# Reading an antibody interface on a four-helix bundle

An arginine sits on one helix of our target, a bacterial four-helix bundle protein, offering a charged tip for hydrogen bonds and a long stem for packing. What should an antibody Fv place around it?

Target sequence: MGNGEWAVGGDRPHERLDAWQQGTLLVKAIYGLSAGFPAEERFGLTQQMRRAAVSIPSNLAEGSARNGAREYAHFISVARGSLAELTTQIQIARMLGHLDDTTEILTLTDHVGRLLTGLHRKWSAQ

Starting Fv: VH: EVQLVESGGGLVQPGGSLRLSCAASGFDLELYEIHWVRQAPGKGLEWVAATVAKEGATTYADSVKGRFTISADTSKNTAYLQMNSLRAEDTAVYYCARQADEDSGYFLYWGQGTLVTVSS VL: DIQMTQSPSSLSASVGDRVTITCRASQSVGNFVAWYQQKPGKAPKLLIYSASSLQSGVPSRFSGSRSGTDFTLTISSLQPEDFATYYCQQDQSGYTFGQGTKVEIK

Every structure and binding effect here is computed, and none is measured. Numbering runs sequentially along each chain. Binder residues are marked heavy-chain or light-chain; unmarked residues, including that arginine, Arg51, are the target's. Each variant is built on and compared with the template, the best design so far.

## 1. Heavy-chain A57E + light-chain S93Y + Y95W

Heavy-chain Ala57, in CDR-H2, packs against Arg42 and Phe43. In CDR-L3, light-chain Ser93 grazes Gln48, and light-chain Tyr95 hydrogen-bonds to Gln47 and Arg51. Is this variant a stronger or weaker binder than the template?

Prediction: Weaker. No reliable pose emerges to explain why, though tryptophan lacks tyrosine's hydroxyl and all three replacements need more room.

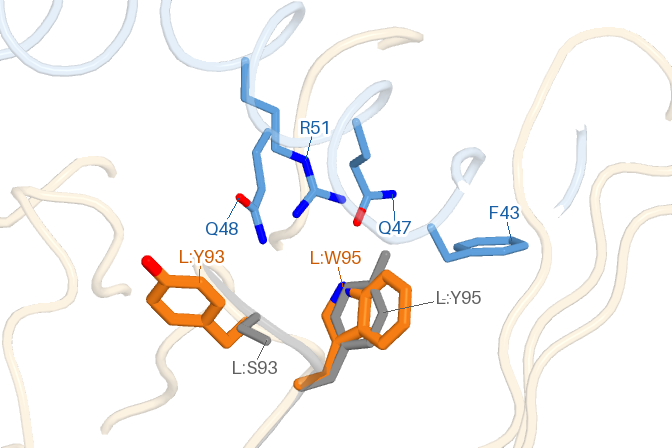
Light-chain Y95W + S93Y laid onto the template's pose near Phe43, Gln47, Gln48 and Arg51, with old side chains gray, new ones orange and target residues blue. Each close-up shows one of several predicted models, with close polar atoms joined by dashes; the text goes by what most predictions agree on, which may be fewer bonds.

## 2. Light-chain G30S + Q92Y

Light-chain Gly30, in CDR-L1, brushes Glu85, and light-chain Gln92 makes a backbone hydrogen bond with Gln48. Does binding get worse or better?

Prediction: Much better, most likely. The serine hydrogen-bonds to Ser55 and Asn59, while the tyrosine lies against Arg51 and hydrogen-bonds to Glu85. Both plausibly help, matching hydroxyls to polar partners, and both enter the template.

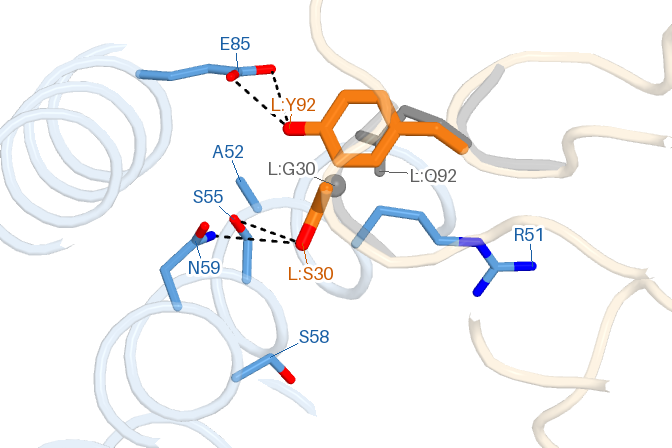
Light-chain Q92Y + G30S near Arg51, Ser55, Asn59 and Glu85, with the old binder laid onto the new pose.

## 3. Heavy-chain E102D + light-chain S93N

Heavy-chain Glu102, in CDR-H3, has no lasting target contact, and light-chain Ser93 only skims Gln48. Should we expect a boost in binding?

Prediction: No, expect about the same. Neither replacement finds a new partner, although heavy-chain Val52 gains packing against Phe43. The template stays.

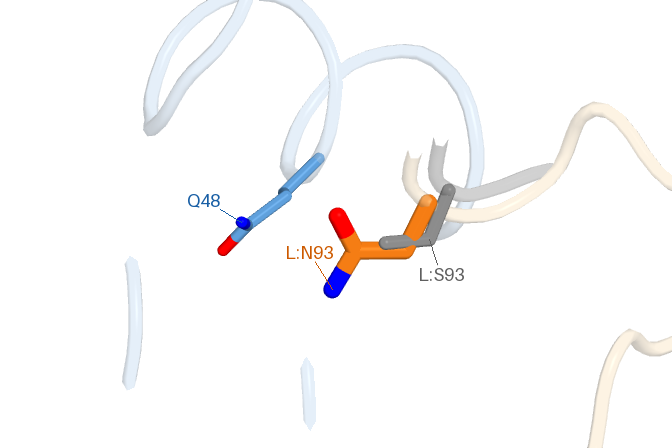
Light-chain S93N beside Gln48.

## 4. Heavy-chain E102D + S104L + light-chain D91T

Heavy-chain Glu102 has no steady partner, and heavy-chain Ser104 now just grazes Arg51. Light-chain Asp91 holds Arg51 by a salt bridge and a backbone hydrogen bond. Is the variant stronger or weaker?

Prediction: Far stronger, and all three edits are kept. Heavy-chain Leu104 packs against Val54 and makes a backbone hydrogen bond with Arg51. Light-chain Thr91 retains only the backbone bond. Heavy-chain Asp102 brushes Tyr31, and heavy-chain Asp103 gains a salt bridge to Arg42. Covering hydrophobic Val54 may outweigh the lost charge pair, but no edit is isolated.

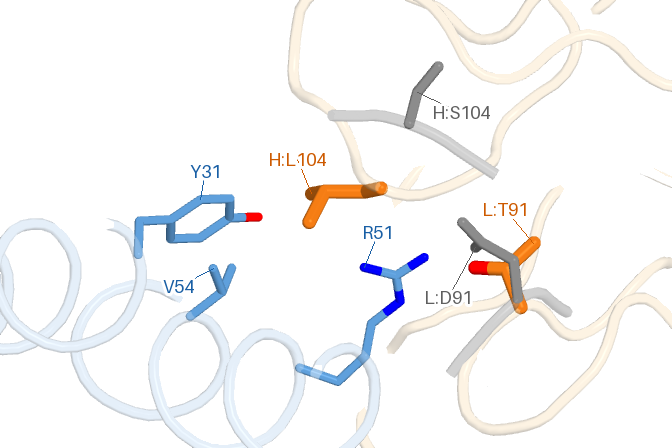
Heavy-chain S104L + light-chain D91T near Tyr31, Arg51 and Val54.

## 5. Heavy-chain L29F + G56D + L104V

Heavy-chain Leu29 makes no steady contact, heavy-chain Gly56 skims Ala39, and heavy-chain Leu104 engages Arg51 and Val54. Will binding get worse or better?

Prediction: Much worse, most likely. Contacts at the first two positions are unchanged, but the valine loses Val54 and only grazes Arg51. It is probably too short, or branches too near the backbone.

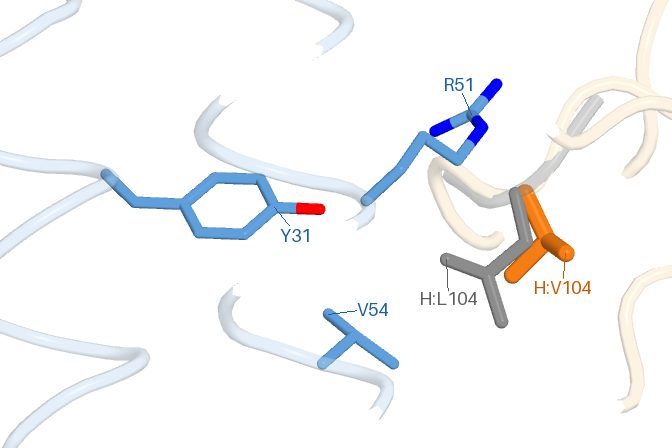
Heavy-chain L104V near Tyr31, Arg51 and Val54.

## 6. Heavy-chain T59S + D103Y + light-chain F32L

Heavy-chain Thr59 rests against Phe43. Heavy-chain Asp103 bonds with Tyr31, Arg42 and Arg51, and light-chain Phe32 covers Arg51, Val54 and Ser55. Should these edits boost binding?

Prediction: No, expect a steep decline. The serine keeps Phe43, but the tyrosine merely brushes Tyr31 and Arg51, and the leucine retains only Arg51. The pose shifts, making new bonds to Glu62 and His74 while breaking those of light-chain Ser30. Losing both a carboxylate and a broad ring likely unseats the binder.

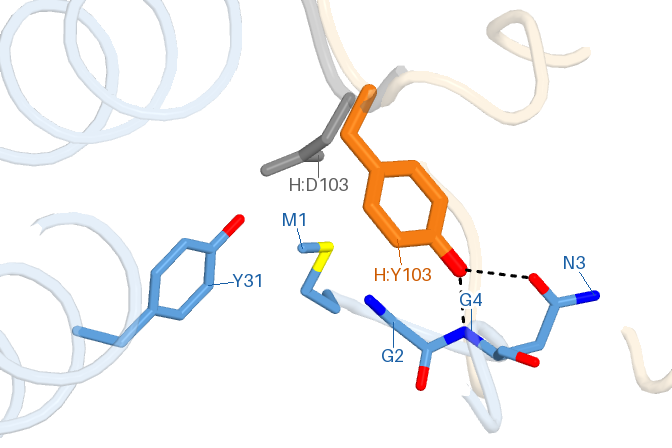
Heavy-chain D103Y near Tyr31 and the target's N-terminus, with the old binder laid onto the new pose.

## 7. Heavy-chain L104S + light-chain S30G + V33L

Heavy-chain Leu104 contacts Arg51 and Val54, light-chain Ser30 bonds to Ser55 and Asn59, and light-chain Val33 has no steady partner. Is this a stronger or weaker binder?

Prediction: Far weaker, with no dependable pose. Two edits restore starting residues, presumably giving up the leucine's packing and the serine's hydrogen bonds together.

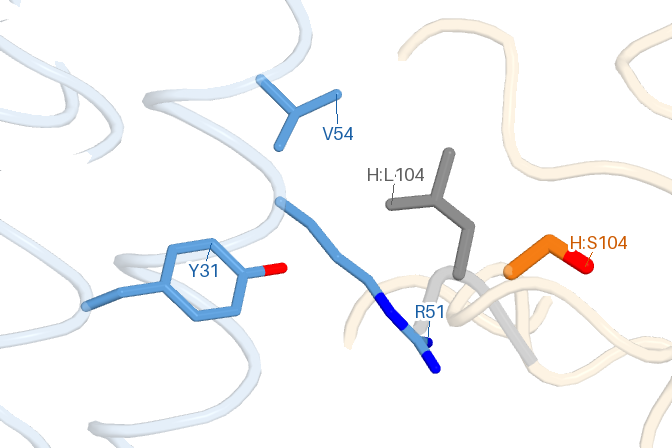
Heavy-chain L104S near Tyr31, Arg51 and Val54.

## 8. Heavy-chain L104G + light-chain Y92G + Y95P

Heavy-chain Leu104 and light-chain Tyr92 both meet Arg51, reaching Val54 and Glu85 respectively. Light-chain Tyr95 hydrogen-bonds to Gln47. Does binding worsen or improve?

Prediction: It most likely worsens greatly, and no trustworthy pose is found. Glycines leave nothing to pack with, and proline probably cannot replace tyrosine's hydrogen bond.

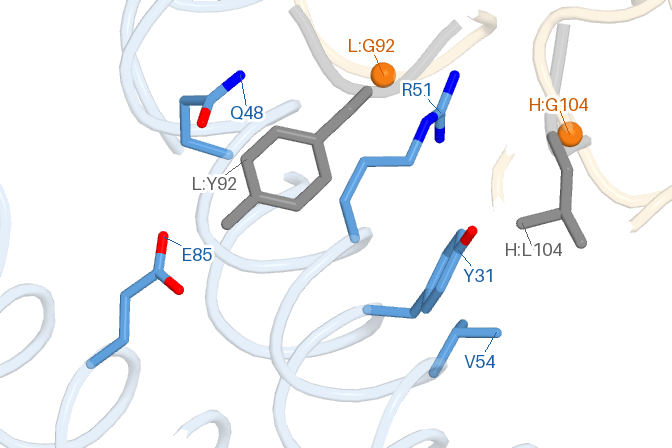
Heavy-chain L104G + light-chain Y92G laid onto the template's pose near Arg51, Val54 and Glu85.

## 9. Heavy-chain L31I + A53V + light-chain S93N

Heavy-chain Leu31 and heavy-chain Ala53 lack steady target contacts, while light-chain Ser93 grazes Gln48. Can we expect a boost?

Prediction: No, expect little change. The hydrophobic replacements find no partner, and the asparagine still only grazes Gln48. We keep the template.

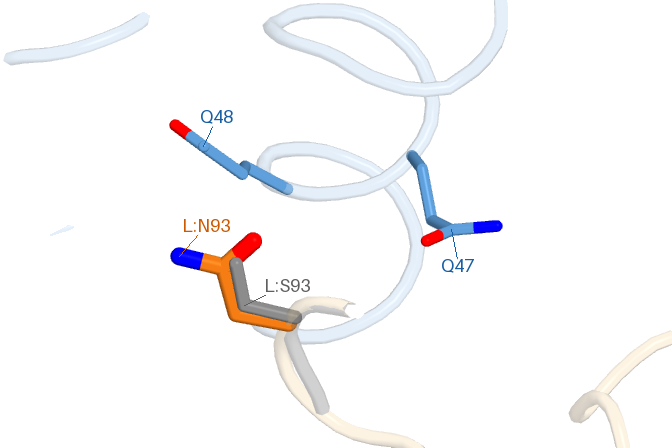
Light-chain S93N near Gln47 and Gln48.

## 10. Heavy-chain G56D + T59G + light-chain S93N

Heavy-chain Gly56 skims Ala39, heavy-chain Thr59 packs against Phe43, and light-chain Ser93 brushes Gln48. Is the variant stronger or weaker?

Prediction: Stronger, and all three edits join the template. The aspartate still skims Ala39, while heavy-chain Gly59 and heavy-chain Ala57 no longer pack against Phe43. Light-chain Asn93 now packs and hydrogen-bonds with Gln48, and the backbone of light-chain Gly94 bonds to Gln47. Light-chain Arg66, in the framework, gains a salt bridge to Glu62 and packing against Phe75.

Light-chain S93N brought no predicted gain in variants 3 and 9, so the CDR-H2 edits may let the light chain settle closer.

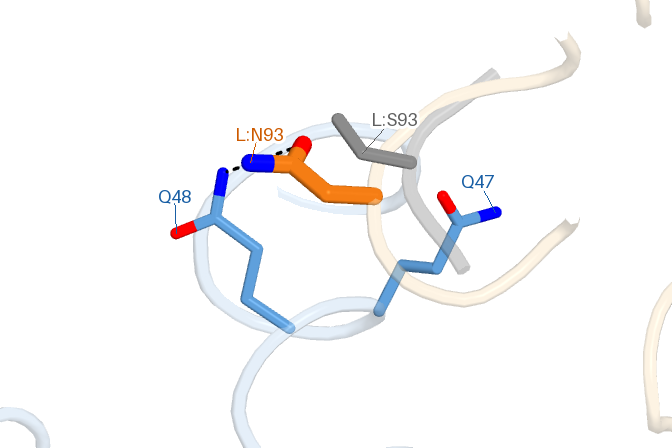
Light-chain S93N beside Gln47 and Gln48.

## 11. Light-chain Y92D + N93S

Light-chain Tyr92 packs against Arg51, Ala52 and Glu85, also hydrogen-bonding to the last. Light-chain Asn93 holds Gln48. Does binding get worse or better?

Prediction: Much worse, most likely. The aspartate bonds with Gln47 and Gln48 instead, and the serine packs against Gln48 without a hydrogen bond. The pose shifts, breaking the salt bridge from heavy-chain Asp103 to Arg42. A short acid seems a poor substitute for a ring beside acidic Glu85.

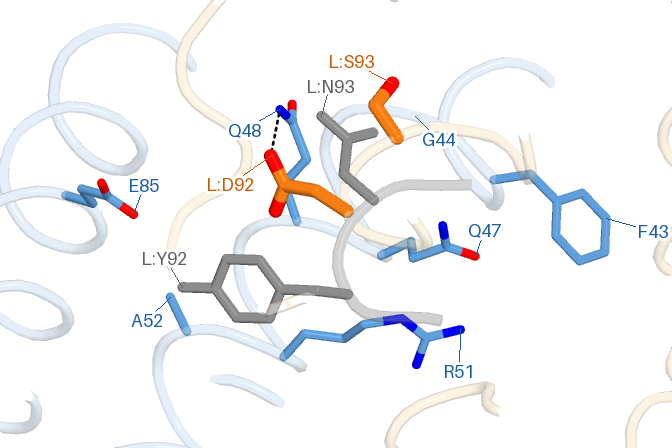
Light-chain Y92D + N93S near Gln47, Gln48, Arg51, Ala52 and Glu85.

## 12. Light-chain T91D + N93K

Light-chain Thr91 makes a backbone hydrogen bond with Arg51, and light-chain Asn93 packs and bonds with Gln48. Should we expect a boost?

Prediction: No, expect a large decline. The salt bridge to Arg51 returns, but heavy-chain Leu104 loses Arg51 and Val54, and light-chain Arg66 loses Phe75. The lysine packs against Gln48 without hydrogen-bonding. The aspartate may hold Arg51 in a way that excludes the leucine, though the lysine could share the blame.

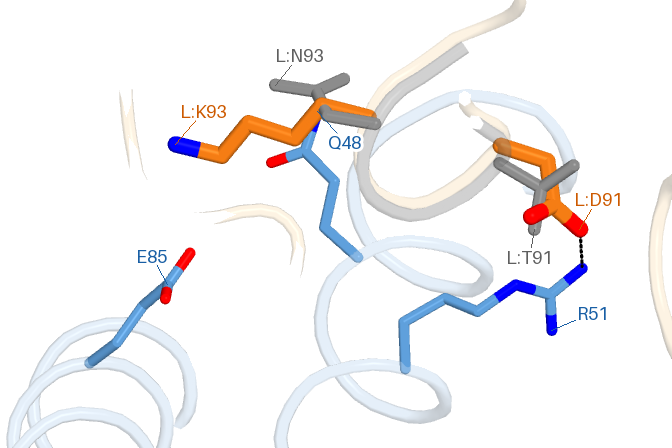
Light-chain N93K + T91D near Gln48, Arg51 and Glu85.

## 13. Heavy-chain A50K + T58F + light-chain Y92W

Heavy-chain Ala50 packs against Phe43, which heavy-chain Thr58 just brushes. Light-chain Tyr92 spans Arg51, Ala52 and Glu85. Is this binder stronger or weaker?

Prediction: Far weaker. Without a reliable pose the cause is uncertain, but lysine may crowd Phe43, and tryptophan has no hydroxyl for Glu85.

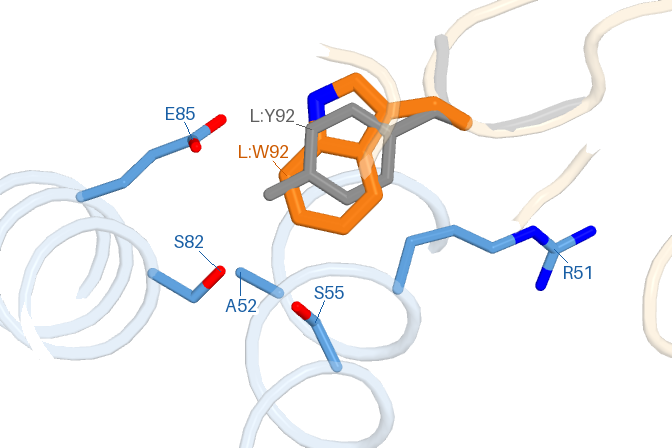
Light-chain Y92W laid onto the template's pose near Arg51, Ala52, Ser55, Ser82 and Glu85.

## 14. Heavy-chain D56G + G59T + L104I

Heavy-chain Asp56 grazes Ala39, heavy-chain Gly59 grazes Phe43, and heavy-chain Leu104 engages Arg51 and Val54. Will binding worsen or improve?

Prediction: It most likely worsens sharply. The glycine still grazes Ala39 and CDR-H2 regains packing against Phe43, but the isoleucine loses Val54 and scarcely reaches Arg51. Hydrogen bonds to Tyr31 and Gln47 also disappear. Isoleucine matches leucine in size yet branches early, like valine, suggesting that shape matters. The two reversions may contribute too.

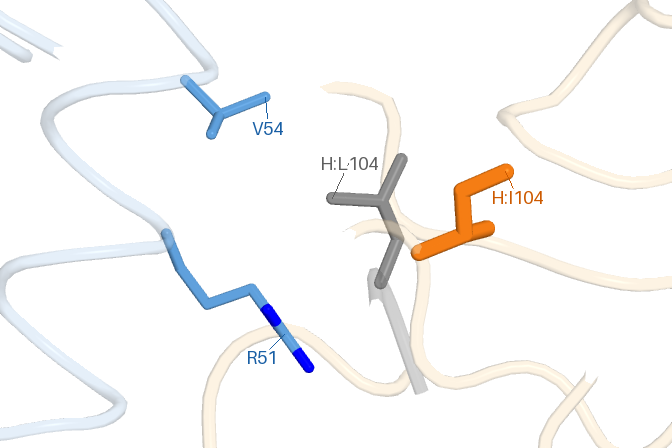
Heavy-chain L104I beside Arg51 and Val54.

## What the target wants

The best design is variant 10, carrying heavy-chain G56D + T59G + E102D + S104L and light-chain G30S + D91T + Q92Y + S93N. It is predicted to bind far better than the start, with a confidently modelled interface.

Final Fv: VH: EVQLVESGGGLVQPGGSLRLSCAASGFDLELYEIHWVRQAPGKGLEWVAATVAKEDATGYADSVKGRFTISADTSKNTAYLQMNSLRAEDTAVYYCARQADDDLGYFLYWGQGTLVTVSS VL: DIQMTQSPSSLSASVGDRVTITCRASQSVSNFVAWYQQKPGKAPKLLIYSASSLQSGVPSRFSGSRSGTDFTLTISSLQPEDFATYYCQQTYNGYTFGQGTKVEIK

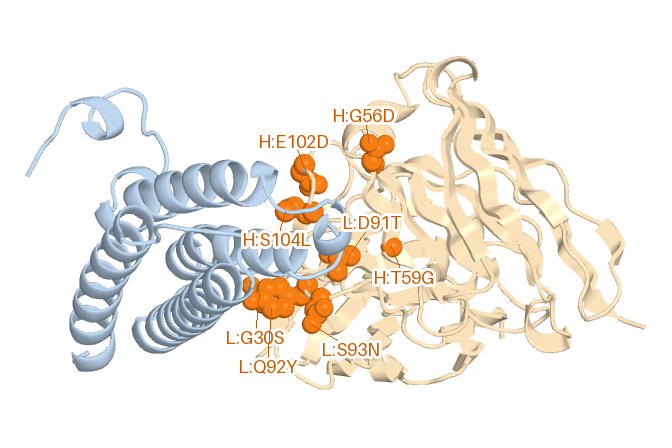
The final complex, with the target pale blue, the binder pale orange and side chains that differ from the start as orange spheres.

The predictions favor surrounding Arg51 with packing and backbone hydrogen bonds: leucine at heavy-chain 104 reaching Val54, phenylalanine at light-chain 32, neutral threonine at light-chain 91, and tyrosine at light-chain 92 reaching Glu85. They favor acids around Arg42, at heavy-chain 33, 55 and 103, and small residues near Phe43, at heavy-chain 50 and 59.

Along the polar surface, they favor light-chain Ser30 for Ser55 and Asn59, light-chain Tyr95 for Gln47, light-chain Arg66 for Glu62 and, alongside the CDR-H2 edits, light-chain Asn93 for Gln48.

Since edits come in groups, the cautions are inferences. The predictions argue against small or β-branched residues at heavy-chain 104, replacing the interface's aromatic rings or heavy-chain Asp103, adding bulk near Phe43, and pursuing a salt bridge to Arg51 at the expense of the packing around it.